# A nanobody against the tryptophan face of a bacterial nucleotidyltransferase domain

A tryptophan stood on a helix at the centre of this site on a bacterial nucleotidyltransferase domain-containing protein, beside a strand carrying acidic and aliphatic side chains. The binder was a nanobody, numbered sequentially along its chain. All structures and outcomes here were computed, and none was confirmed by experiment.

Target sequence: MKTQPTKAQQTNPGPGPADISPEEMEVYRASARRRRMVRLQEVEARYHRAWETARRAAALLKEKYGIRQVWVFGSLVRRERFHSRSDIDLAVPALDDKVWLRAVRDLLDLDPEFSIDLVELEHGSPSLRATVYEEGEEL

Starting nanobody: DVQLVESGGGLVQPGGSLRLSCAASESISDIPYLAWYRQGPGEQRELVAVIQQDGHAVYADSVKGRFTISRDNAKNMVYLLMSNLRPEDTAVYYCNRGTPPPWGQGTQVTVSS

In silico complex, binder last:
Amino acid sequence: MKTQPTKAQQTNPGPGPADISPEEMEVYRASARRRRMVRLQEVEARYHRAWETARRAAALLKEKYGIRQVWVFGSLVRRERFHSRSDIDLAVPALDDKVWLRAVRDLLDLDPEFSIDLVELEHGSPSLRATVYEEGEEL
Amino acid sequence: DVQLVESGGGLVQPGGSLRLSCAASESISDIPYLAWYRQGPGEQRELVAVIQQDGHAVYADSVKGRFTISRDNAKNMVYLLMSNLRPEDTAVYYCNRGTPPPWGQGTQVTVSS
């Protein structure tokens, strides 16, 4: 099977995908499939690390600050929305302001890979509370 | 992803006032909380003020009574009104929702004695 470079039009002459033989195109496609598989594996590994960090964060909140209920919500509980830049979203009942500030500071330093948002349910919107109650997972 | 851009920094004398602005690229109504951070020379980044969805504000002890955070959901803006500024308030100020890097460029506040 033979292909020629795209040459009928004088817009920007030069090699492009149309100049690639079917055999060369299959090499590119195979390489692209392999790169896609690696990226999917990386996101899957990150997802498991995110859950590990979320559990560490909840343990810190419970052990250091005596917080009784911690929910994870957002992309961690909706796997189809989890991607390479996803955050960790945690919800708790309202805390004393000084306790909340200290907890947020501890969570900022917990794991450099992940941002952890610590949300107080009572200061969120009704929509946020509904999301946590409907989709959240208590840790 | 919401992009947040800080502005309004500058040089002020001790005791002066300054208002920082944080412009969001998208609606901030559904963001659970928005925060101002600062980092002084050779210092760690410090959480300065937070405003939550219901307007509840939380402040670091170092700025309580002098700084006021507010949000304008209609304009997608967050503000930090800084009063009675001190040399130790000199820092780069960042607006963020707690997302990891990249942080914005921040806005420099310099309080010159």

The nanobody's CDR2 began against the target's Asp97, Trp100, Leu101, Glu120 and the loop around His123. CDR1 met the target's Trp100 and Val119, while CDR3 brushed its Ser115 and Asp117. Each candidate was made by mutating the best design so far.

## CDR2 around the target's Glu120 and His123

The first candidate carried Gln52Glu, replacing a glutamine that hydrogen-bonded to the target's Glu120 and lay against His123. With this mutation, the predicted association deteriorated sharply, and the starting design was retained. No reliable binding arrangement emerged. Glutamate lacks the amide's hydrogen-bond donor and would face another negative charge, a likely reason for the loss.

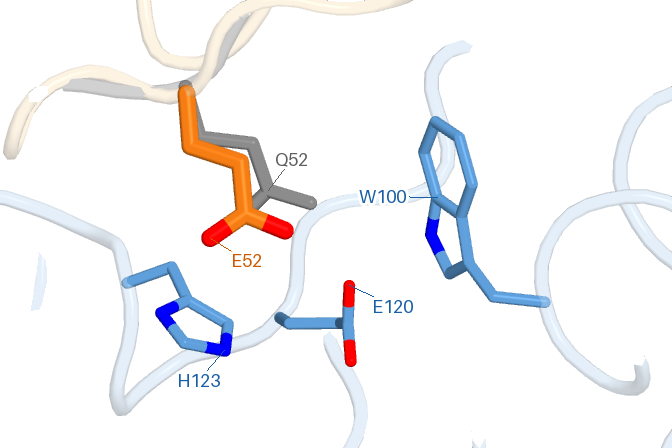
Gln52Glu, overlaid on the earlier design's pose near target Trp100, Glu120 and His123, with the old side chain gray, the new one orange and the target's residues blue. Here and below, any dashes link polar atoms that lie close in one sampled model; the text goes by what most predictions agree on, which may be fewer bonds.

Gln53Ser, Val58Tyr and Pro100Ser came together. Gln53 had engaged the target's His123, Gly124 and Ser125; Val58 had rested on its Asp97, Trp100 and Leu101; Pro100 had grazed its Ser115. Next to the starting design, this variant was predicted to bind far worse and was dropped. Ser53 kept only a hydrogen bond to the target's His123 backbone, Tyr58 exchanged Leu101 for Glu120, and Ser100 bonded to Ser115. The new polar contacts may not have repaid the lost packing, though no mutation was isolated.

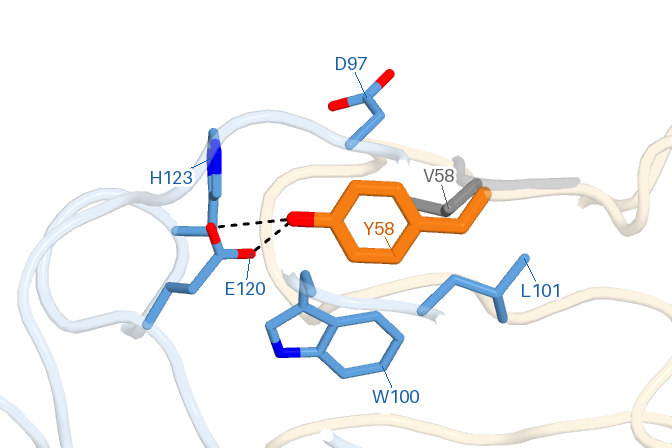
Val58Tyr among target Asp97, Trp100, Leu101, Glu120 and His123.

Another candidate combined Gln52His, His56Tyr and Gly98Leu. Besides Gln52's bond to the target's Glu120, this affected His56, which bonded to Asp97 and touched His123, and Gly98, which skimmed Asp117. Swapping these in gave a much weaker predicted binder, also set aside. Again the model found no convincing placement. Both candidates lacking Gln52 thus behaved alike, although here the other mutations could have contributed.

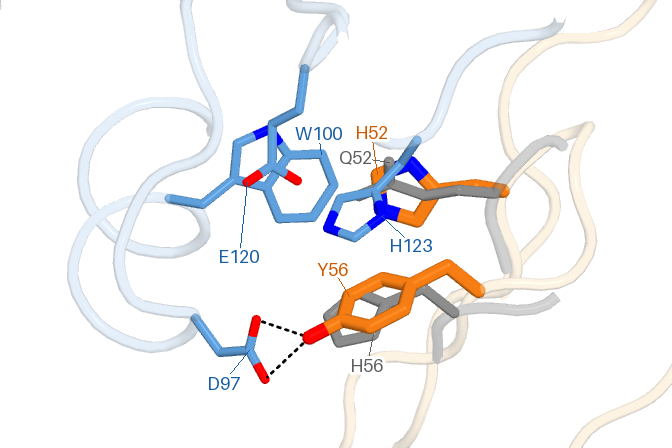
Gln52His and His56Tyr with target Asp97, Trp100, Glu120 and His123.

## CDR3 near the target's Ser115

Pro102Trp replaced a proline with no consistent target contact. The predicted association held about level, and the mutation was not adopted. The tryptophan found no lasting partner either, which probably explained its neutrality. The binder's Thr99 did gain packing on the target's Leu108 and a hydrogen bond to the Ile116 backbone, without evident benefit.

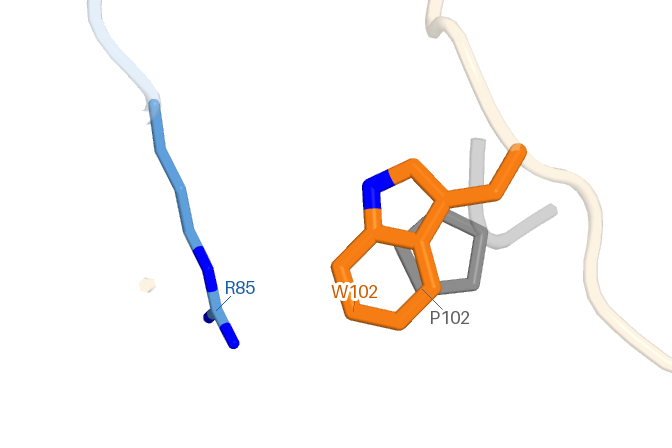
Pro102Trp with target Arg85.

Pro100Arg changed the proline at the fringe of the target's Ser115. Compared with the starting design, the variant was predicted to bind better, and it became the best design so far. Arg100 settled against that serine, and the binder's Thr99 gained the same contacts as in the preceding candidate. Since those had brought nothing before, the likelier cause was the arginine's longer reach, or its positive charge near an acidic surface.

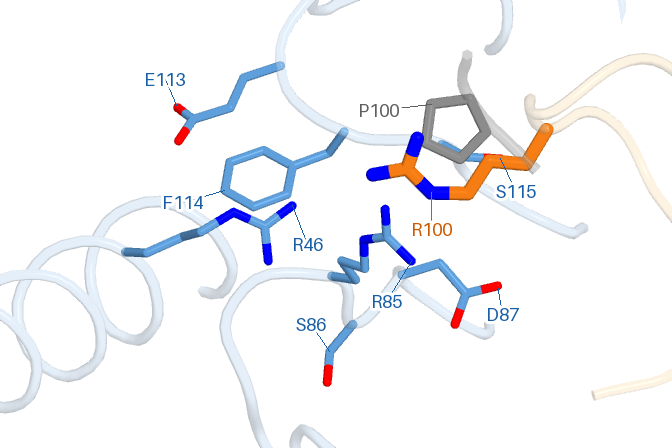
Pro100Arg near target Asp87, Glu113, Phe114 and Ser115.

Gly98Leu was next tried alone, on the glycine that skimmed the target's Asp117. Swapping in leucine left a far weaker binder in the model, so glycine stayed. Leu98 did pack against the target's Trp100 and Val104, a chemically reasonable match. The contacts did not explain the loss; perhaps the surrounding binder residues, as they then stood, could not accommodate the bulk.

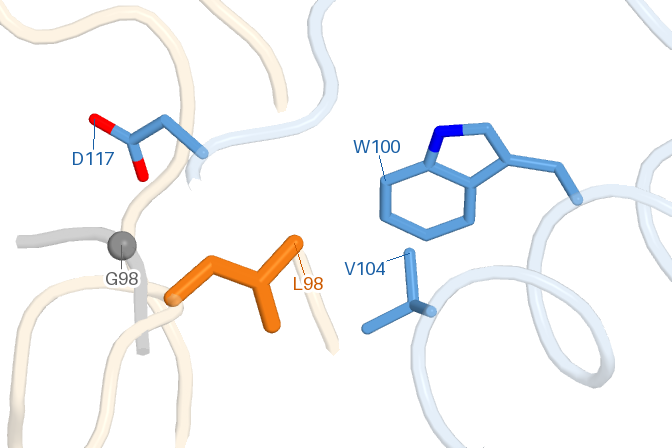
Gly98Leu with target Trp100, Val104 and Asp117.

Gln53Thr, Thr99Ile and Arg100Asn followed as a set. Gln53 had contacted the target's Gly124 and Ser125, Thr99 its Leu108 and Ile116 backbone, and Arg100 its Ser115. With these mutations, the computed association fell steeply, and none was kept. Thr53 touched only the target's Gly124. Ile99 packed on Val104, Leu107 and Ile116 but lost the hydrogen bond, while Asn100 reached Leu108 and the Phe114 backbone. Losing the hydrogen bonds at positions 53 and 99, or the arginine, could each have mattered.

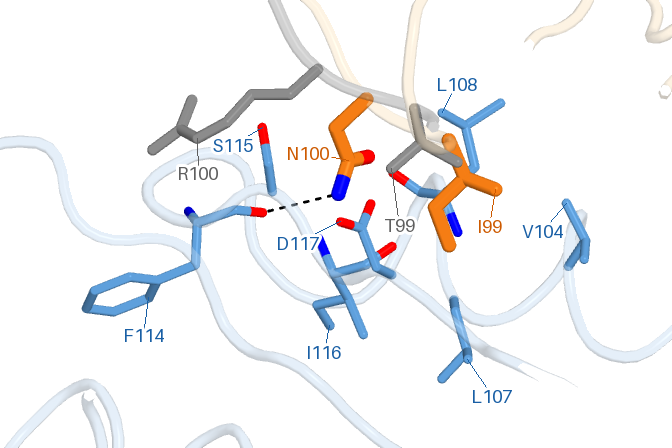
Thr99Ile and Arg100Asn near target Val104, Leu107, Leu108, Phe114 and Ile116.

## CDR1 and CDR2 around the target's Trp100

Tyr33Met removed a ring that lay against the target's Trp100. Relative to the best design so far, the variant was predicted to bind about equally well, and tyrosine remained. Met33 turned to the target's Asp117 and Leu118. The binder's Gln52 picked up Trp100 and Thr99 bonded to Ser115, while Gln53 lost packing on Ser125. This looked like an even exchange, suggesting that the ring was dispensable.

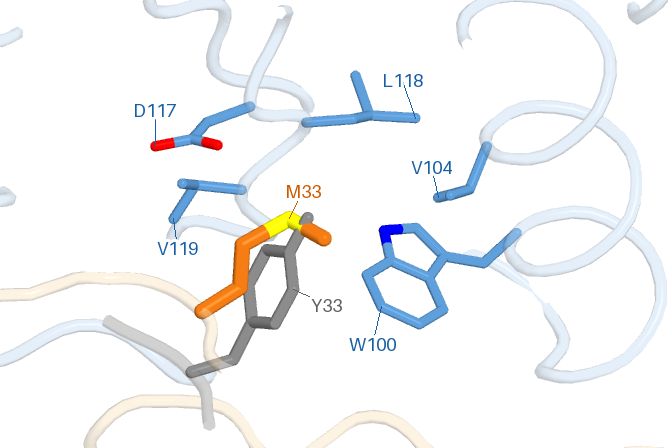
Tyr33Met with target Trp100, Asp117, Leu118 and Val119.

His56Tyr, now alone, altered the histidine between the target's Asp97 and His123. Putting in tyrosine gave a weaker predicted binder, which was discarded. Tyr56 still bonded to the target's Asp97, touched His123 and even added packing on the aspartate, so the contacts offered no explanation. The smaller histidine may simply have fitted better beside the carboxylate.

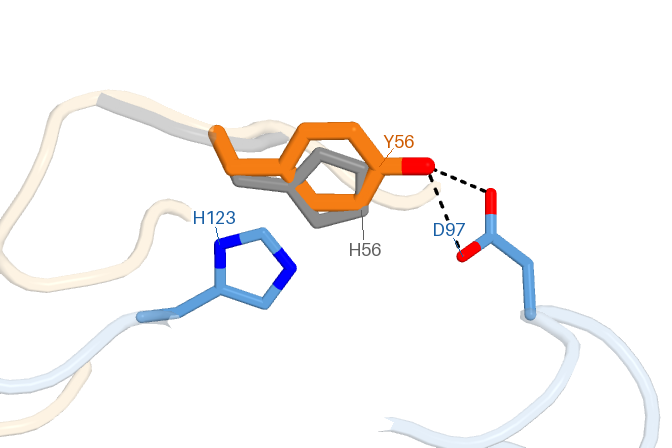
His56Tyr with target Asp97 and His123.

Val50Met lengthened a side chain resting on the target's Trp100. With methionine, the modelled association deteriorated, and valine was kept. Met50 touched the same tryptophan and nothing new. A compact, branched residue probably filled this space already, leaving no reward for a longer, more flexible one.

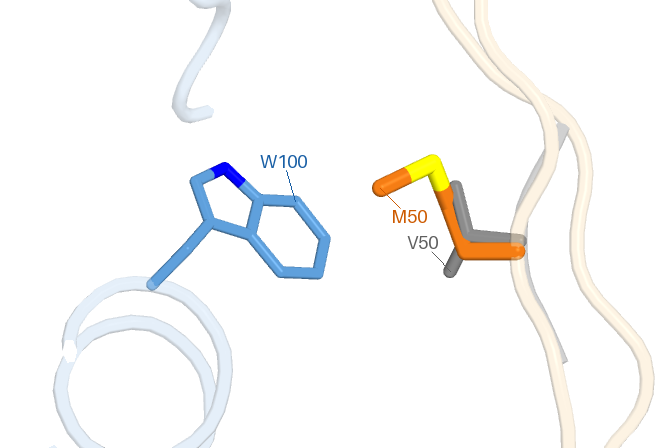
Val50Met with target Trp100.

Asp30Ser changed a CDR1 residue that had no regular target partner. Against the best design so far, predicted binding was much the same, and the mutation was not carried forward. Ser30 also stayed clear of the target. The binder's Arg100 formed salt bridges with the target's Asp89 and Asp117 in this model, showing that acidic partners were within reach, though without a net gain.

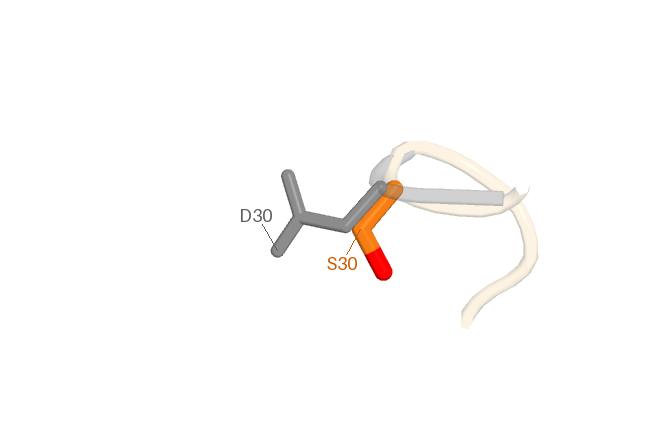
Asp30Ser, with no target residue close enough to be drawn.

Tyr33Asn returned to the tyrosine on the target's Trp100. Swapping in asparagine produced a stronger predicted binder, which became the best design so far. Asn33 hydrogen-bonded to the target's Asp117 and to the backbone of Leu118. Methionine had reached the same residues without benefit, so the gain probably came from a short amide satisfying polar groups along the strand.

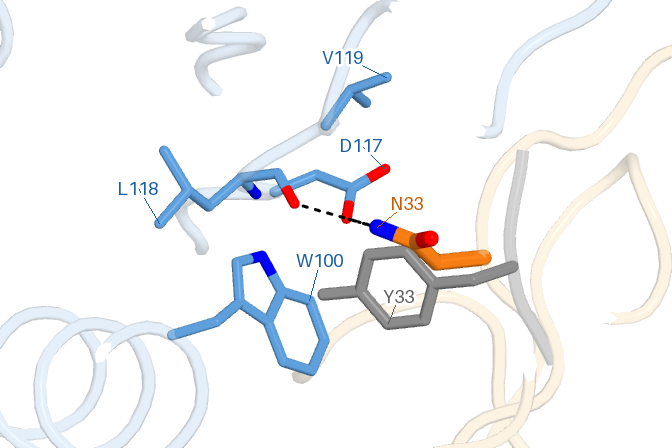
Tyr33Asn with target Trp100, Asp117, Leu118 and Val119.

## The loops along the target's strand and its surroundings

Pro32Arg, Asp54Thr and Tyr59Ile were introduced together. Pro32 had packed on the target's Val119 and Leu128, Asp54 had bonded to His123 through backbone and side chain, and Tyr59 had brushed Leu101. The predicted association declined, and the set was dropped. Arg32 kept the proline's partners and added the target's Phe73 and salt bridges to Asp89 and Asp117; Ile59 remained marginal. However, Thr54 and the binder's Gln53 no longer paired backbone to backbone with the target's His123. That disturbance may have outweighed the salt bridges, but the mutations could not be separated.

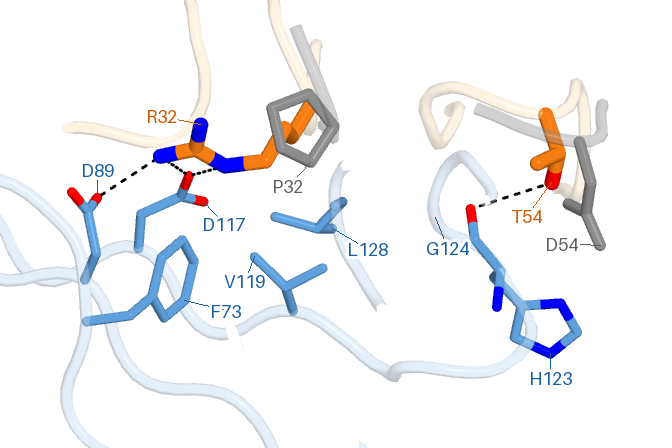
Pro32Arg and Asp54Thr near target Asp89, Asp117, Val119, His123 and Leu128.

Ser29Ala concerned another CDR1 position without a stable target contact. Beside the best design so far, this variant was expected to bind about as well, and serine stayed. Ala29 made no stable contact either, presumably lying too far away to matter.

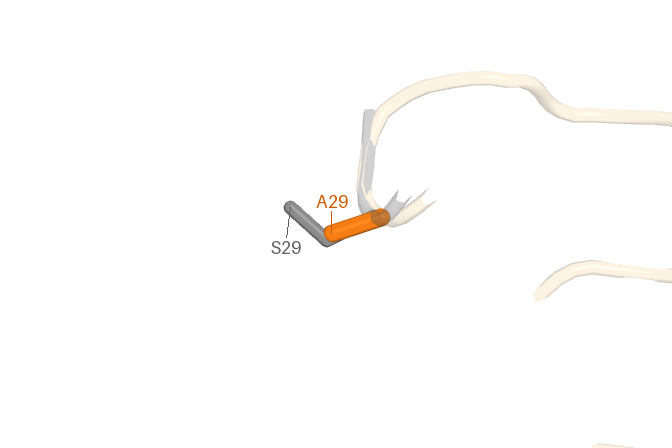
Ser29Ala, with no target residue near enough to show.

Gly98Leu, Thr99Ser and Pro101Arg were then combined. By now Gly98 had no steady partner, Thr99 only brushed the target's Leu108, Ser115 and Ile116, and Pro101 grazed Ser115. Swapping in the set gave a stronger predicted binder, the new best design so far. Leu98 packed on the target's Trp100 and Val104, Ser99 bonded to Ser115, and Arg101 stayed peripheral. The binder's Asn33 gained contact with the target's Trp100, and Arg100 shifted from Ser115 toward Pro112.

Leucine had made the same contacts when it fared badly alone, so context evidently mattered. The smaller residues at binder positions 33 and 99, or release of the proline at 101, may have made room, but no single mutation could be credited.

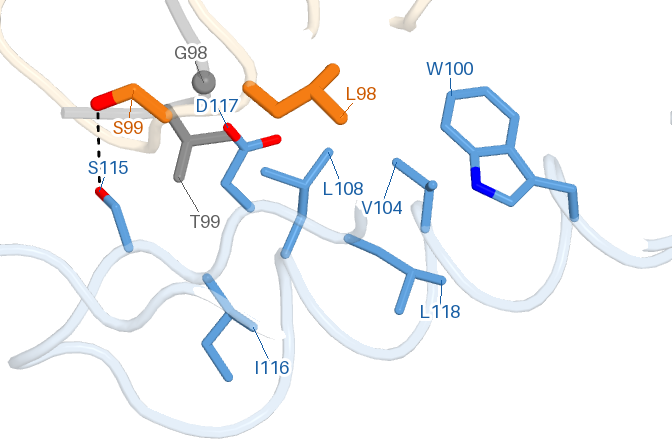
Gly98Leu and Thr99Ser near target Trp100, Val104, Leu108 and Ser115.

Asp54Gln replaced the aspartate bonded to the target's His123. With glutamine, the computed association held, and the mutation was not adopted. Gln54 lost the side-chain bond but preserved the backbone pairing and spread onto the target's Gly124 and Ser125, while the binder's Gln53 lost Gly124. The backbone pairing seemed more important here than the negative charge.

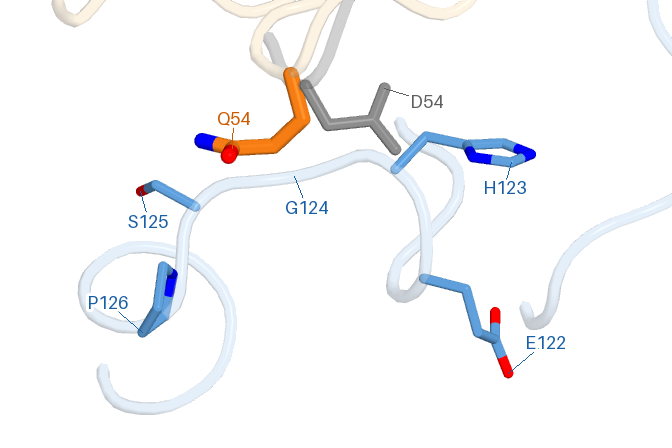
Asp54Gln beside target His123, Gly124 and Ser125.

Asn33Phe, Val58Thr and Ser99Thr formed another candidate. Asn33 had touched the target's Trp100 and bonded to Asp117 and Leu118; Val58 had packed on Asp97, Trp100 and Leu101; Ser99 had bonded to Ser115. Next to the best design so far, the variant was predicted to bind far worse and was discarded. Both threonines kept their predecessors' contacts. Phe33 lay on the target's Trp100, Asp117 and Val119 without hydrogen bonds, and the binder's Pro32 lost Val119 and Leu128. The bulky ring was a plausible cause, though it was not tested alone.

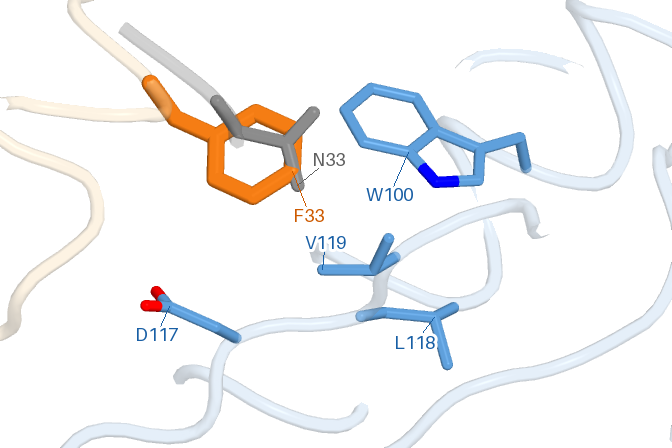
Asn33Phe with target Trp100, Asp117, Leu118 and Val119.

Val58Leu enlarged the residue on the target's Asp97, Trp100 and Leu101. Swapping in leucine left predicted binding about unchanged, so valine remained. Leu58 held the same partners; the binder's His56 gained packing on the target's Asp97, while framework Leu47 lost Leu101. The patch apparently accepted either aliphatic side chain.

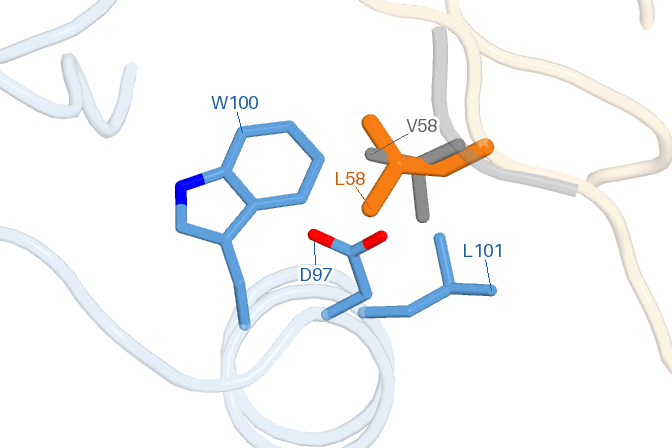
Val58Leu with target Asp97, Trp100 and Leu101.

## What the target wanted

The best design overall carried Tyr33Asn, Gly98Leu, Thr99Ser, Pro100Arg and Pro101Arg. It was predicted to bind far better than the start, with a confidently modelled interface.

Final nanobody: DVQLVESGGGLVQPGGSLRLSCAASESISDIPNLAWYRQGPGEQRELVAVIQQDGHAVYADSVKGRFTISRDNAKNMVYLLMSNLRPEDTAVYYCNRLSRRPWGQGTQVTVSS

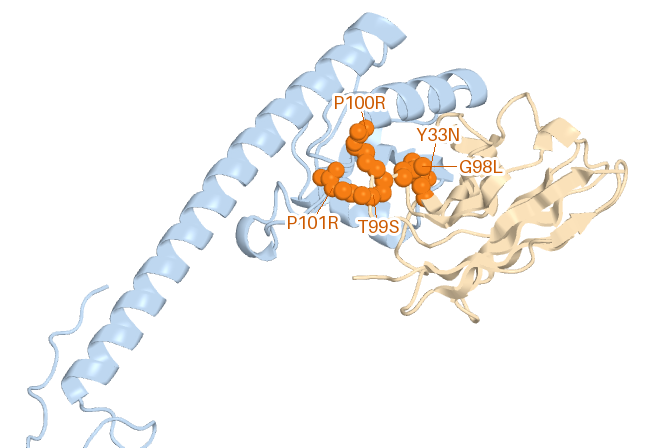
The final complex, with the target pale blue, the binder pale orange and the side chains that differ from the start as orange spheres.

The predictions favored aliphatic packing around the target's Trp100: valine at binder position 50, valine or leucine at 58, and leucine at 98, the last only alongside the other CDR1 and CDR3 mutations. The binder's Leu47 and Pro32 covered the target's Leu101 and its Val119 and Leu128, respectively.

Around that packing, they favored well-placed polar groups: Asn33 for the target's Asp117 and Leu118 backbone, Gln52 for Glu120, His56 for Asp97, and backbone pairing of binder positions 53 and 54 with His123. In CDR3, arginine was preferred to proline at 100, and Ser99 supplied a hydrogen bond to the target's Ser115. Binder positions 29, 30 and 102 were indifferent to the changes tried.

The predictions argued against a negative charge at binder position 52 and extra bulk at 50 or 56, and less certainly against shortening Gln53 or returning a ring to 33. Added contacts, even salt bridges, did not by themselves mean better predicted binding.